Mutating a minibinder against a Clostridium PTS subunit IIA

The target is PTS sugar transporter subunit IIA from Clostridium.

Target sequence: MNNNIGFLLLGHGSFASGVKSALDILKIENENLELVDFHYSNSINELDKKIDNALLRVSEYNYVIILCDLFGGTPFNRIMMSIIDNQERYNVLCGINLPIVIEALIKYKDFSTASELVNHLKGIFNNTLVDGIQ

Starting binder sequence: SEEEAQQAFIDDLEDLLEETEDEALREIIREKLEKVRAVEGSPADKRRVFRNIVRNLNVPNTPSGKAVFKGIMIAYIKADEMLGPNI

Predicted complex (target, then binder):
């Protein structure tokens, strides 16, 4: 078991749990993936508590990649405030989609640091949005 | 108010600039400060511009670069929250 890189999926509504459900149908192993959904009924304090609990559940990993739905939204702001003093351990990759999450979970063992994996994911991102009619 | 949020962002960046000795980092801060000062429009317009200002800071991976990244990011988040509920 490679405990070097863990993941935290974070987004609005059921974004994180929705992606998780797709991973499960696709049989993508995701034991190192934690989730936070920010529902409209959640207060900021409740979101902060969910984030803190999720960060505890990834505390065993040397590096953690935060996979976030939107840059600059409330989930992004709150996670940044939580991890800003530990920048070496974290990356926050925003605007992700299902293909990027799949690639991350399949390939993370090939990379020594989160930054190396993030650079790889950014490099393939343009190939993930395809018009199927072509 | 949106004017108060913009002024708070300006003030925080000016404070950060005063605290920063590295000239390359000072130039990054000045560039962002100029953009924040120039923004006009609704809270939504300002939120969009502020967000774009912080998307690509390109600071070096050094202690001083990380301190500037932290300072700019905290200033952005504070101003964004003052603009009202974020979706």

Every structure and outcome here comes from computational prediction, and none from an assay.

Round 1. The binder mutation p.Lys66Arg improves predicted binding and becomes the incumbent. Like the lysine, this helix 4 arginine lies against target Gln87 and Glu88, with a backbone hydrogen bond to the former and a salt bridge to the latter. The unchanged contacts do not explain the gain, though a guanidinium may pair better with the carboxylate.

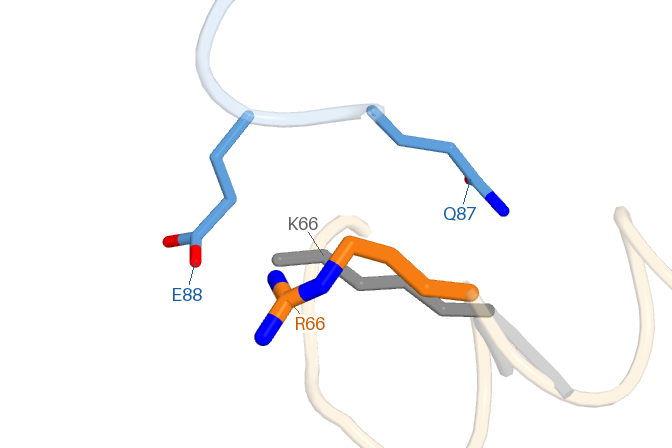
The p.Lys66Arg site, with the old side chain in gray, the new one in orange and target Gln87 and Glu88 in blue. In every panel, a dashed line is a polar contact in that particular model; some don't hold up in repeat predictions, and the text doesn't count them.

Round 2. The combination p.Arg51Gln + p.Asp80Ser + p.Asn86Lys + p.Ile87Gln is predicted to be advantageous and is carried forward. In the binder's tail, Asn86 contacts target Gly72 and Gly73, whereas Lys86 rests on target Phe38 and hydrogen-bonds to the backbone of Tyr40 and Asn42. Binder residue 87 keeps its backbone bond to target His12 and adds one to Thr74, which binder Pro85 now also engages. Binder Ser80 preserves the hydrogen bond to target Asn77. Binder Gln51 retains only packing against target Gly72, while binder Tyr76 gains packing and a hydrogen bond there. No single mutation can take the credit.

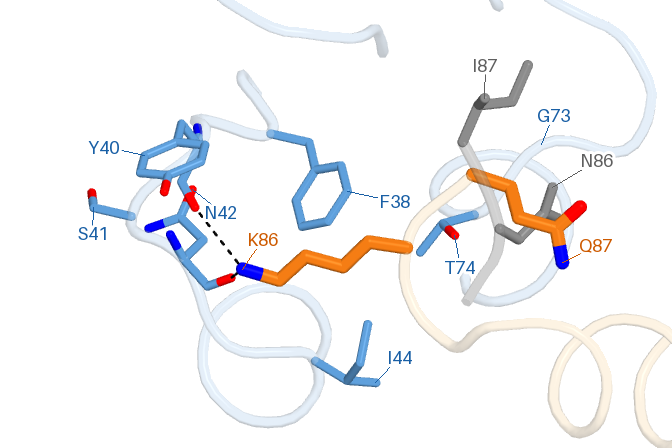
The p.Asn86Lys + p.Ile87Gln sites, with target residues including Phe38, Tyr40, Asn42 and Thr74.

Round 3. With p.Gln51Met + p.Asn61Gln + p.Arg66Ala + p.Glu81Arg, predicted binding is sharply reduced, and the binder cannot be placed reliably. In the incumbent, Arg66 and Glu81 form salt bridges with target Glu88 and Arg78, respectively. Removing one charge and reversing the other is a plausible cause, although the remaining mutations may contribute.

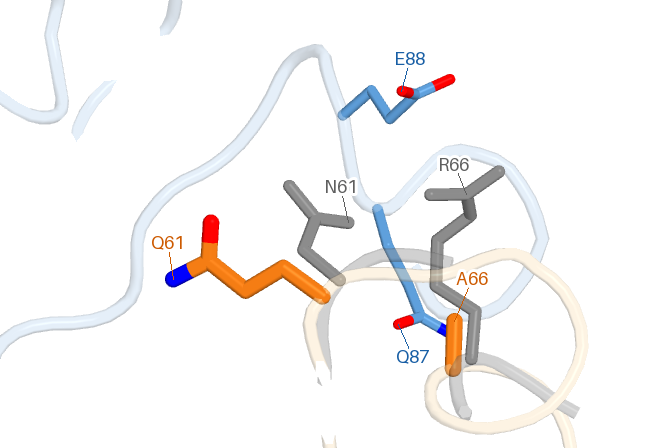
The p.Asn61Gln + p.Arg66Ala sites, overlaid on the earlier pose beside target Gln87 and Glu88.

Round 4. The helix 4 set p.Lys70Ile + p.Met73Gly + p.Tyr76His + p.Ile77Val is predicted to be severely damaging. No trustworthy pose emerges, leaving only the old contacts as a guide. The incumbent's Lys70 pairs with target Asp85, its Met73 covers target Phe76 and Ile84, and its Ile77 meets target Asn77 and Met81. Losing that charge and nonpolar bulk probably hurts, and glycine may also loosen the helix.

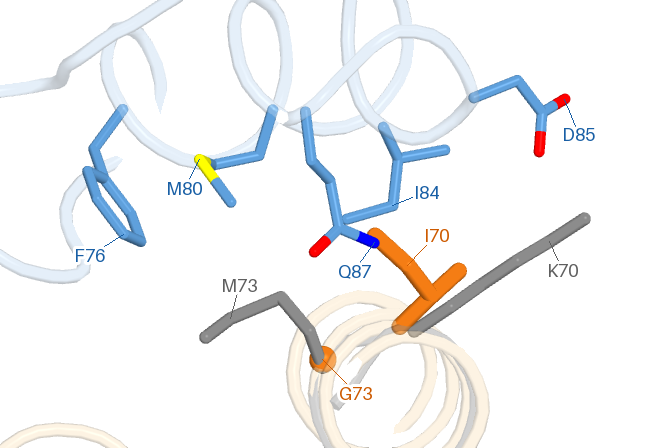
The p.Lys70Ile + p.Met73Gly sites, with target Phe76, Met80, Ile84, Asp85 and Gln87.

Round 5. Predicted binding is essentially unchanged by p.Glu34Ala, so the incumbent stays. Neither side chain at this helix 2 position makes lasting contact with the target.

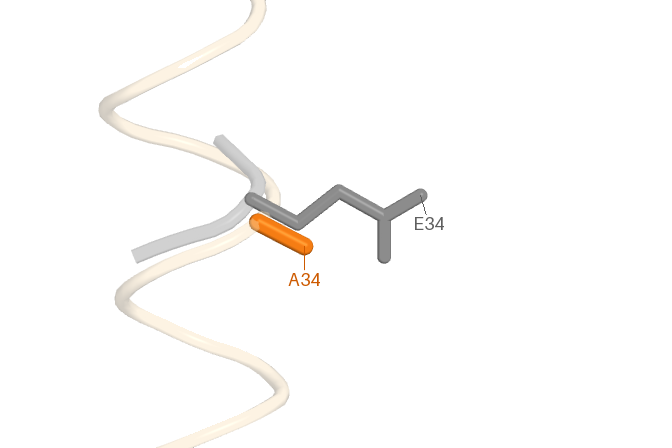
The p.Glu34Ala site, with no target residue near enough to draw.

Round 6. The modelled interaction gets much weaker with p.Gln51Tyr. This helix 3 residue shifts from target Gly72 to Phe71, while binder Tyr76 leaves target Gly72 and binder Ser80 loses its hydrogen bond to target Asn77. The bulky ring may disturb how the neighboring helix sits.

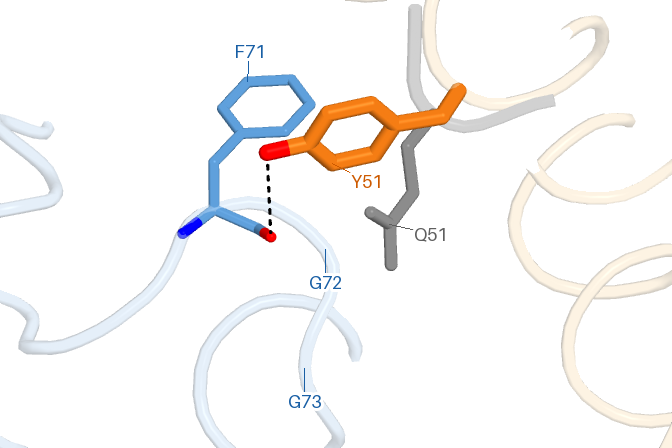
The p.Gln51Tyr site beside target Phe71, Gly72 and Gly73.

Round 7. On its own, p.Glu81Gln greatly reduces predicted binding and leaves the pose uncertain. Glutamine has nearly the shape of glutamate but cannot form the salt bridge to target Arg78, which suggests that the negative charge is what matters.

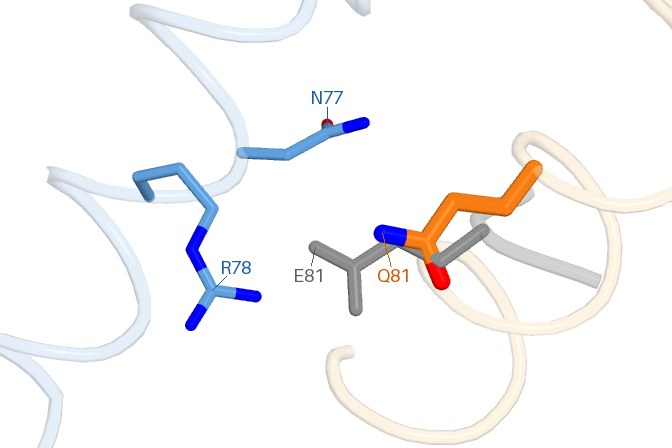
The p.Glu81Gln site, with target Asn77 and Arg78.

Round 8. The tail mutation p.Lys86Pro is predicted to be highly damaging. Proline settles against target Gly73 and Thr74, giving up Phe38, Tyr40 and Asn42, and binder Pro85 and Gln87 lose their backbone bonds to target Thr74. Its ring lacks lysine's reach and hydrogen-bond donor, and probably redirects the tail.

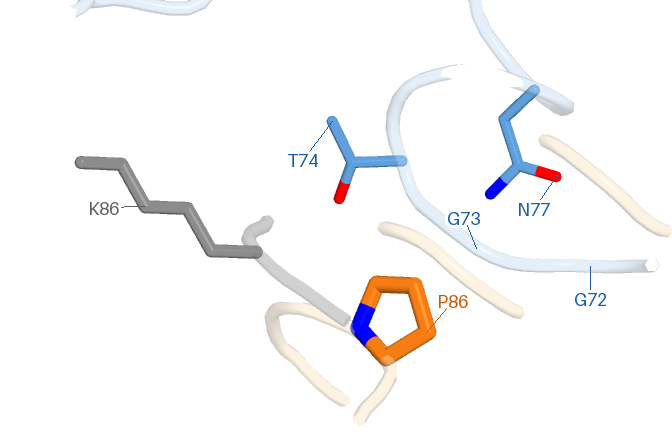
The p.Lys86Pro site near target Gly72, Gly73, Thr74 and Asn77, with the old binder overlaid on the new pose.

Round 9. Together, p.Phe69Met + p.Tyr76Trp + p.Ser80Ala + p.Gln87Met make the modelled interaction far weaker. Binder Phe69 spans target Met80, Ile84 and Gln87, but methionine only grazes the last, which binder Arg66 also releases. Binder Ala80 cannot hydrogen-bond to target Asn77, whereas binder Met87 keeps the backbone bonds. Binder Trp76 spreads over target Phe71, Gly72 and Phe76, apparently without making up for the losses. The individual effects cannot be separated.

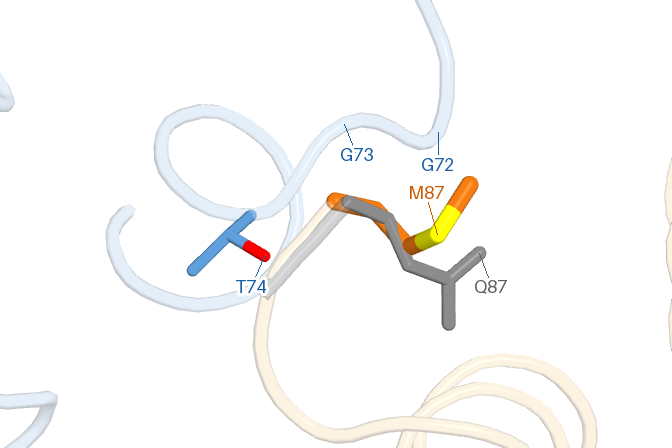
The p.Gln87Met site beside target Gly72, Gly73 and Thr74.

Round 10. Predicted binding is greatly reduced by p.Gln51Leu + p.Val54Trp + p.Arg55Ile + p.Tyr76Ser, and no dependable pose remains. The incumbent's Val54 and Arg55 lean on target Phe71, and its Gln51 and Tyr76 on target Gly72. Reshaping them together may spoil the fit around this target loop.

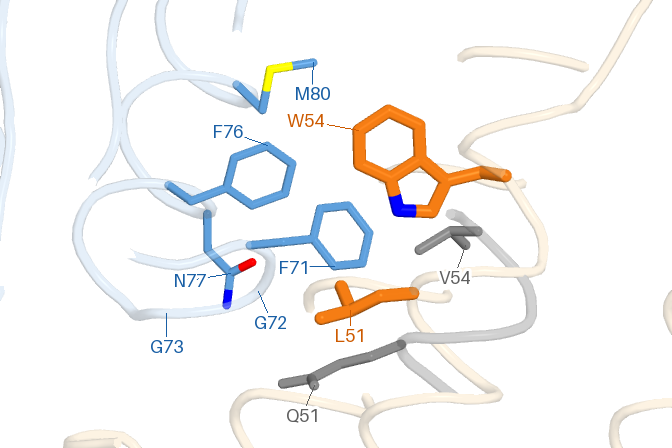
The p.Gln51Leu + p.Val54Trp sites, with target residues including Phe71, Gly72 and Phe76.

Round 11. With p.Lys86Met, the modelled interaction gets weaker. Methionine lies against target Gly73 instead of reaching Phe38, Tyr40 and Asn42, and binder Gln51, Tyr76 and Ser80 also lose contacts. Since methionine is long and flexible too, lysine's amine is probably what secures it to the target's backbone carbonyls.

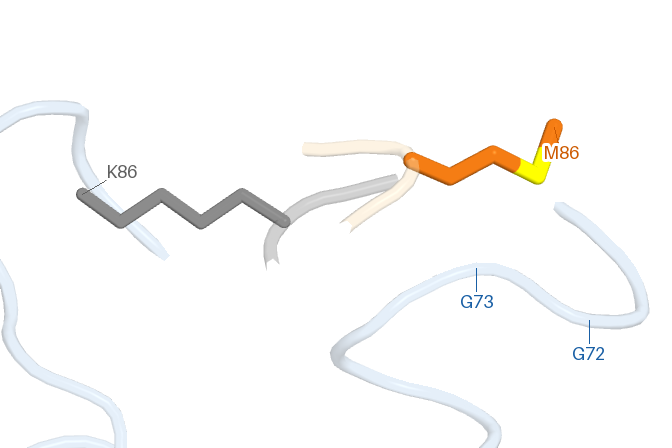
The p.Lys86Met site near target Gly72 and Gly73, with the old binder superposed on the new pose.

Round 12. The mutation p.Gly84Phe is predicted to be advantageous and joins the incumbent. Neither residue at this loop position steadily touches the target. Binder Gln87 gains packing against target Gly73, while binder Gln51 and Tyr76 let go of target Gly72. These shifts do not clearly explain the result; replacing glycine might restrain the tail usefully.

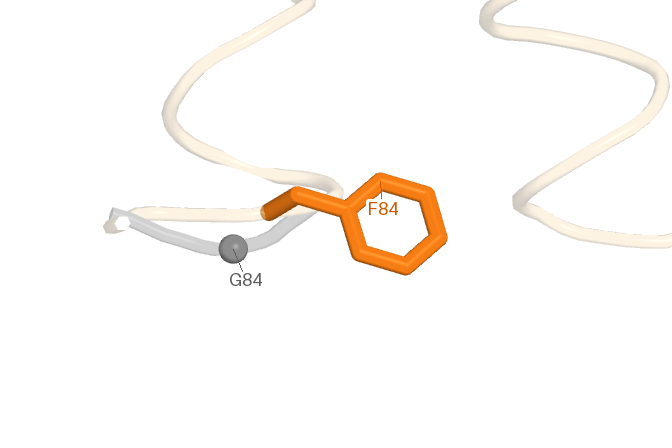
The p.Gly84Phe site, with no target residue close enough to show.

Round 13. Predicted binding is reduced by p.Ser80Gln. The incumbent's serine now only brushes target Gly72 and Asn77, and glutamine likewise just skims Asn77. Binder Gln51 and Gln87 gain contacts, but binder Met73 comes away from target Phe76, so the cost may be indirect.

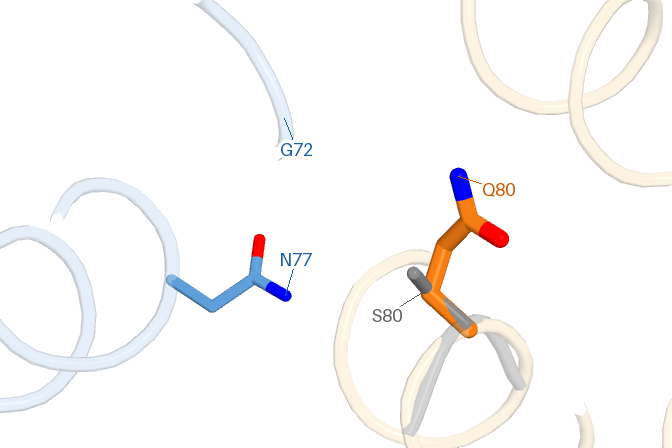
The p.Ser80Gln site, with target Gly72 and Asn77.

Round 14. In helix 4, p.Met73Trp is predicted to be strongly damaging. Tryptophan still meets target Phe76, Met80 and Ile84, and binder Tyr76 picks up target Asn77. However, binder Val54 loses target Phe71 and binder Arg66 loses target Gln87, as though the larger side chain wedges the surfaces apart.

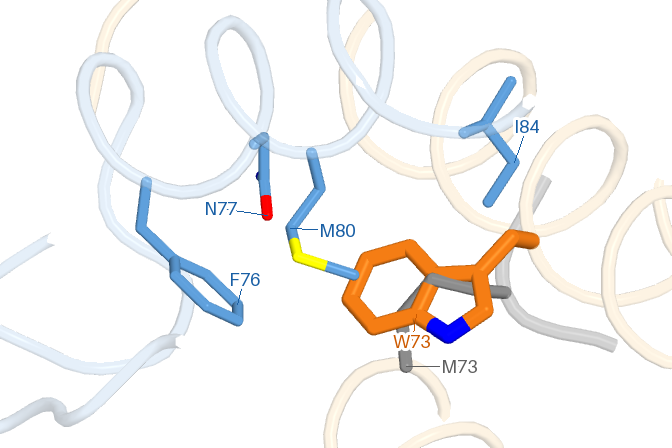
The p.Met73Trp site among target Phe76, Asn77, Met80 and Ile84.

Round 15. At the same position, p.Met73Leu makes the modelled interaction much weaker. Leucine keeps target Met80 and Ile84 but misses Phe76. Binder Tyr76 regains its bond to target Gly72, yet binder Arg66 loses its hold on target Gln87 and its packing against Glu88. Hydrophobicity alone seems insufficient, and the site appears to suit methionine's slender, unbranched shape.

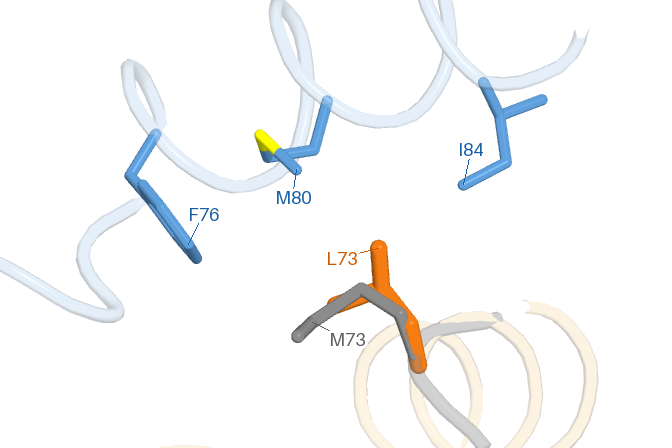
The p.Met73Leu site, with target Phe76, Met80 and Ile84.

Round 16. After p.Glu81Ser, predicted binding is steeply reduced. The salt bridge to target Arg78 disappears, and serine finds no stable partner on the target. With no other contact changing, this again points to the charge.

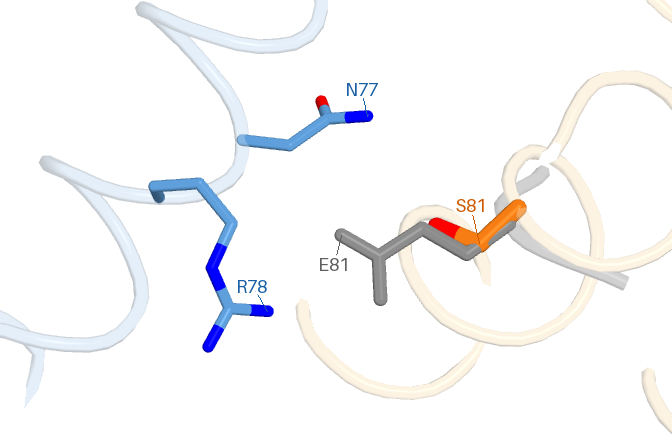
The p.Glu81Ser site beside target Asn77 and Arg78.

Round 17. The mutation p.Arg66Phe is predicted to be damaging. Phenylalanine forfeits the salt bridge to target Glu88 and the backbone bond to target Gln87, which it scarcely reaches, and binder Phe69 slips off target Ile84. An aromatic ring seems a poor match for this polar patch.

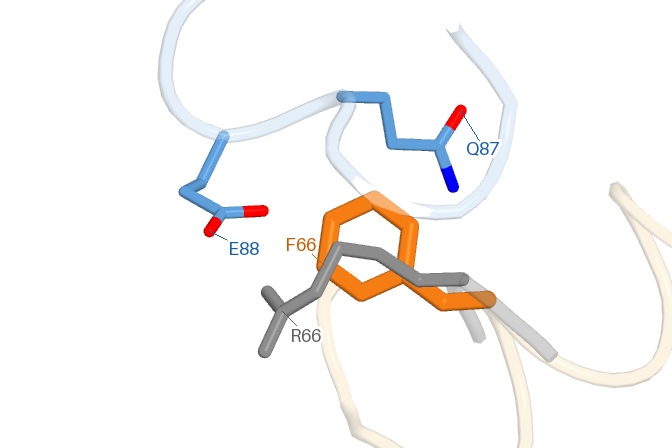
The p.Arg66Phe site, with target Gln87 and Glu88.

The best design overall is the incumbent from round 12, carrying p.Arg51Gln + p.Lys66Arg + p.Asp80Ser + p.Gly84Phe + p.Asn86Lys + p.Ile87Gln. Its predicted binding is greatly improved over the start, and its interface is modelled with confidence.

Final binder sequence: SEEEAQQAFIDDLEDLLEETEDEALREIIREKLEKVRAVEGSPADKRRVFQNIVRNLNVPNTPSGRAVFKGIMIAYIKASEMLFPKQ

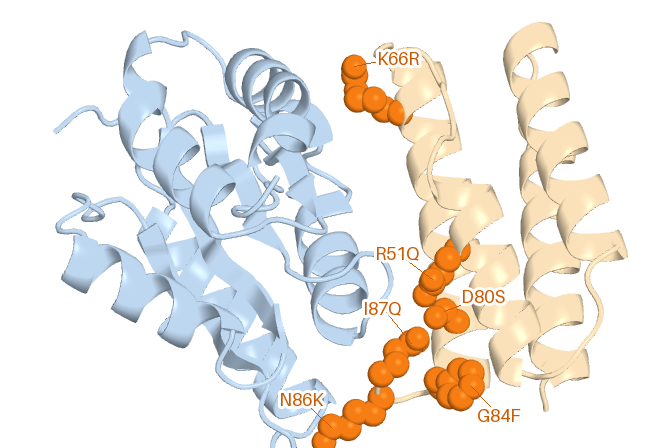
The final complex, with the target in pale blue, the binder in pale orange and side chains that differ from the start as orange spheres.

The predictions favor a binder whose helix 4 lays Phe69, Met73, Ile74 and Ile77 across the target's nonpolar patch of Phe76, Met80, Met81 and Ile84, with methionine preferred at binder position 73. Complementary charges flank this face: binder Glu81 pairs with target Arg78, binder Lys70 with target Asp85, and binder Arg66 with target Glu88. From helix 3, Val54 meets target Phe71. Of these binder positions, only 66, 73 and 81 are tested by single mutations.

In the binder's tail, the predictions favor phenylalanine over glycine at 84, a lysine at 86 that reaches target Phe38, Tyr40 and Asn42, and a backbone at 87 placed to bond with target His12 and Thr74. They argue against removing the binder's charge at 66, 81 or 86, and against tryptophan or leucine at 73, tyrosine at 51 and glutamine at 80.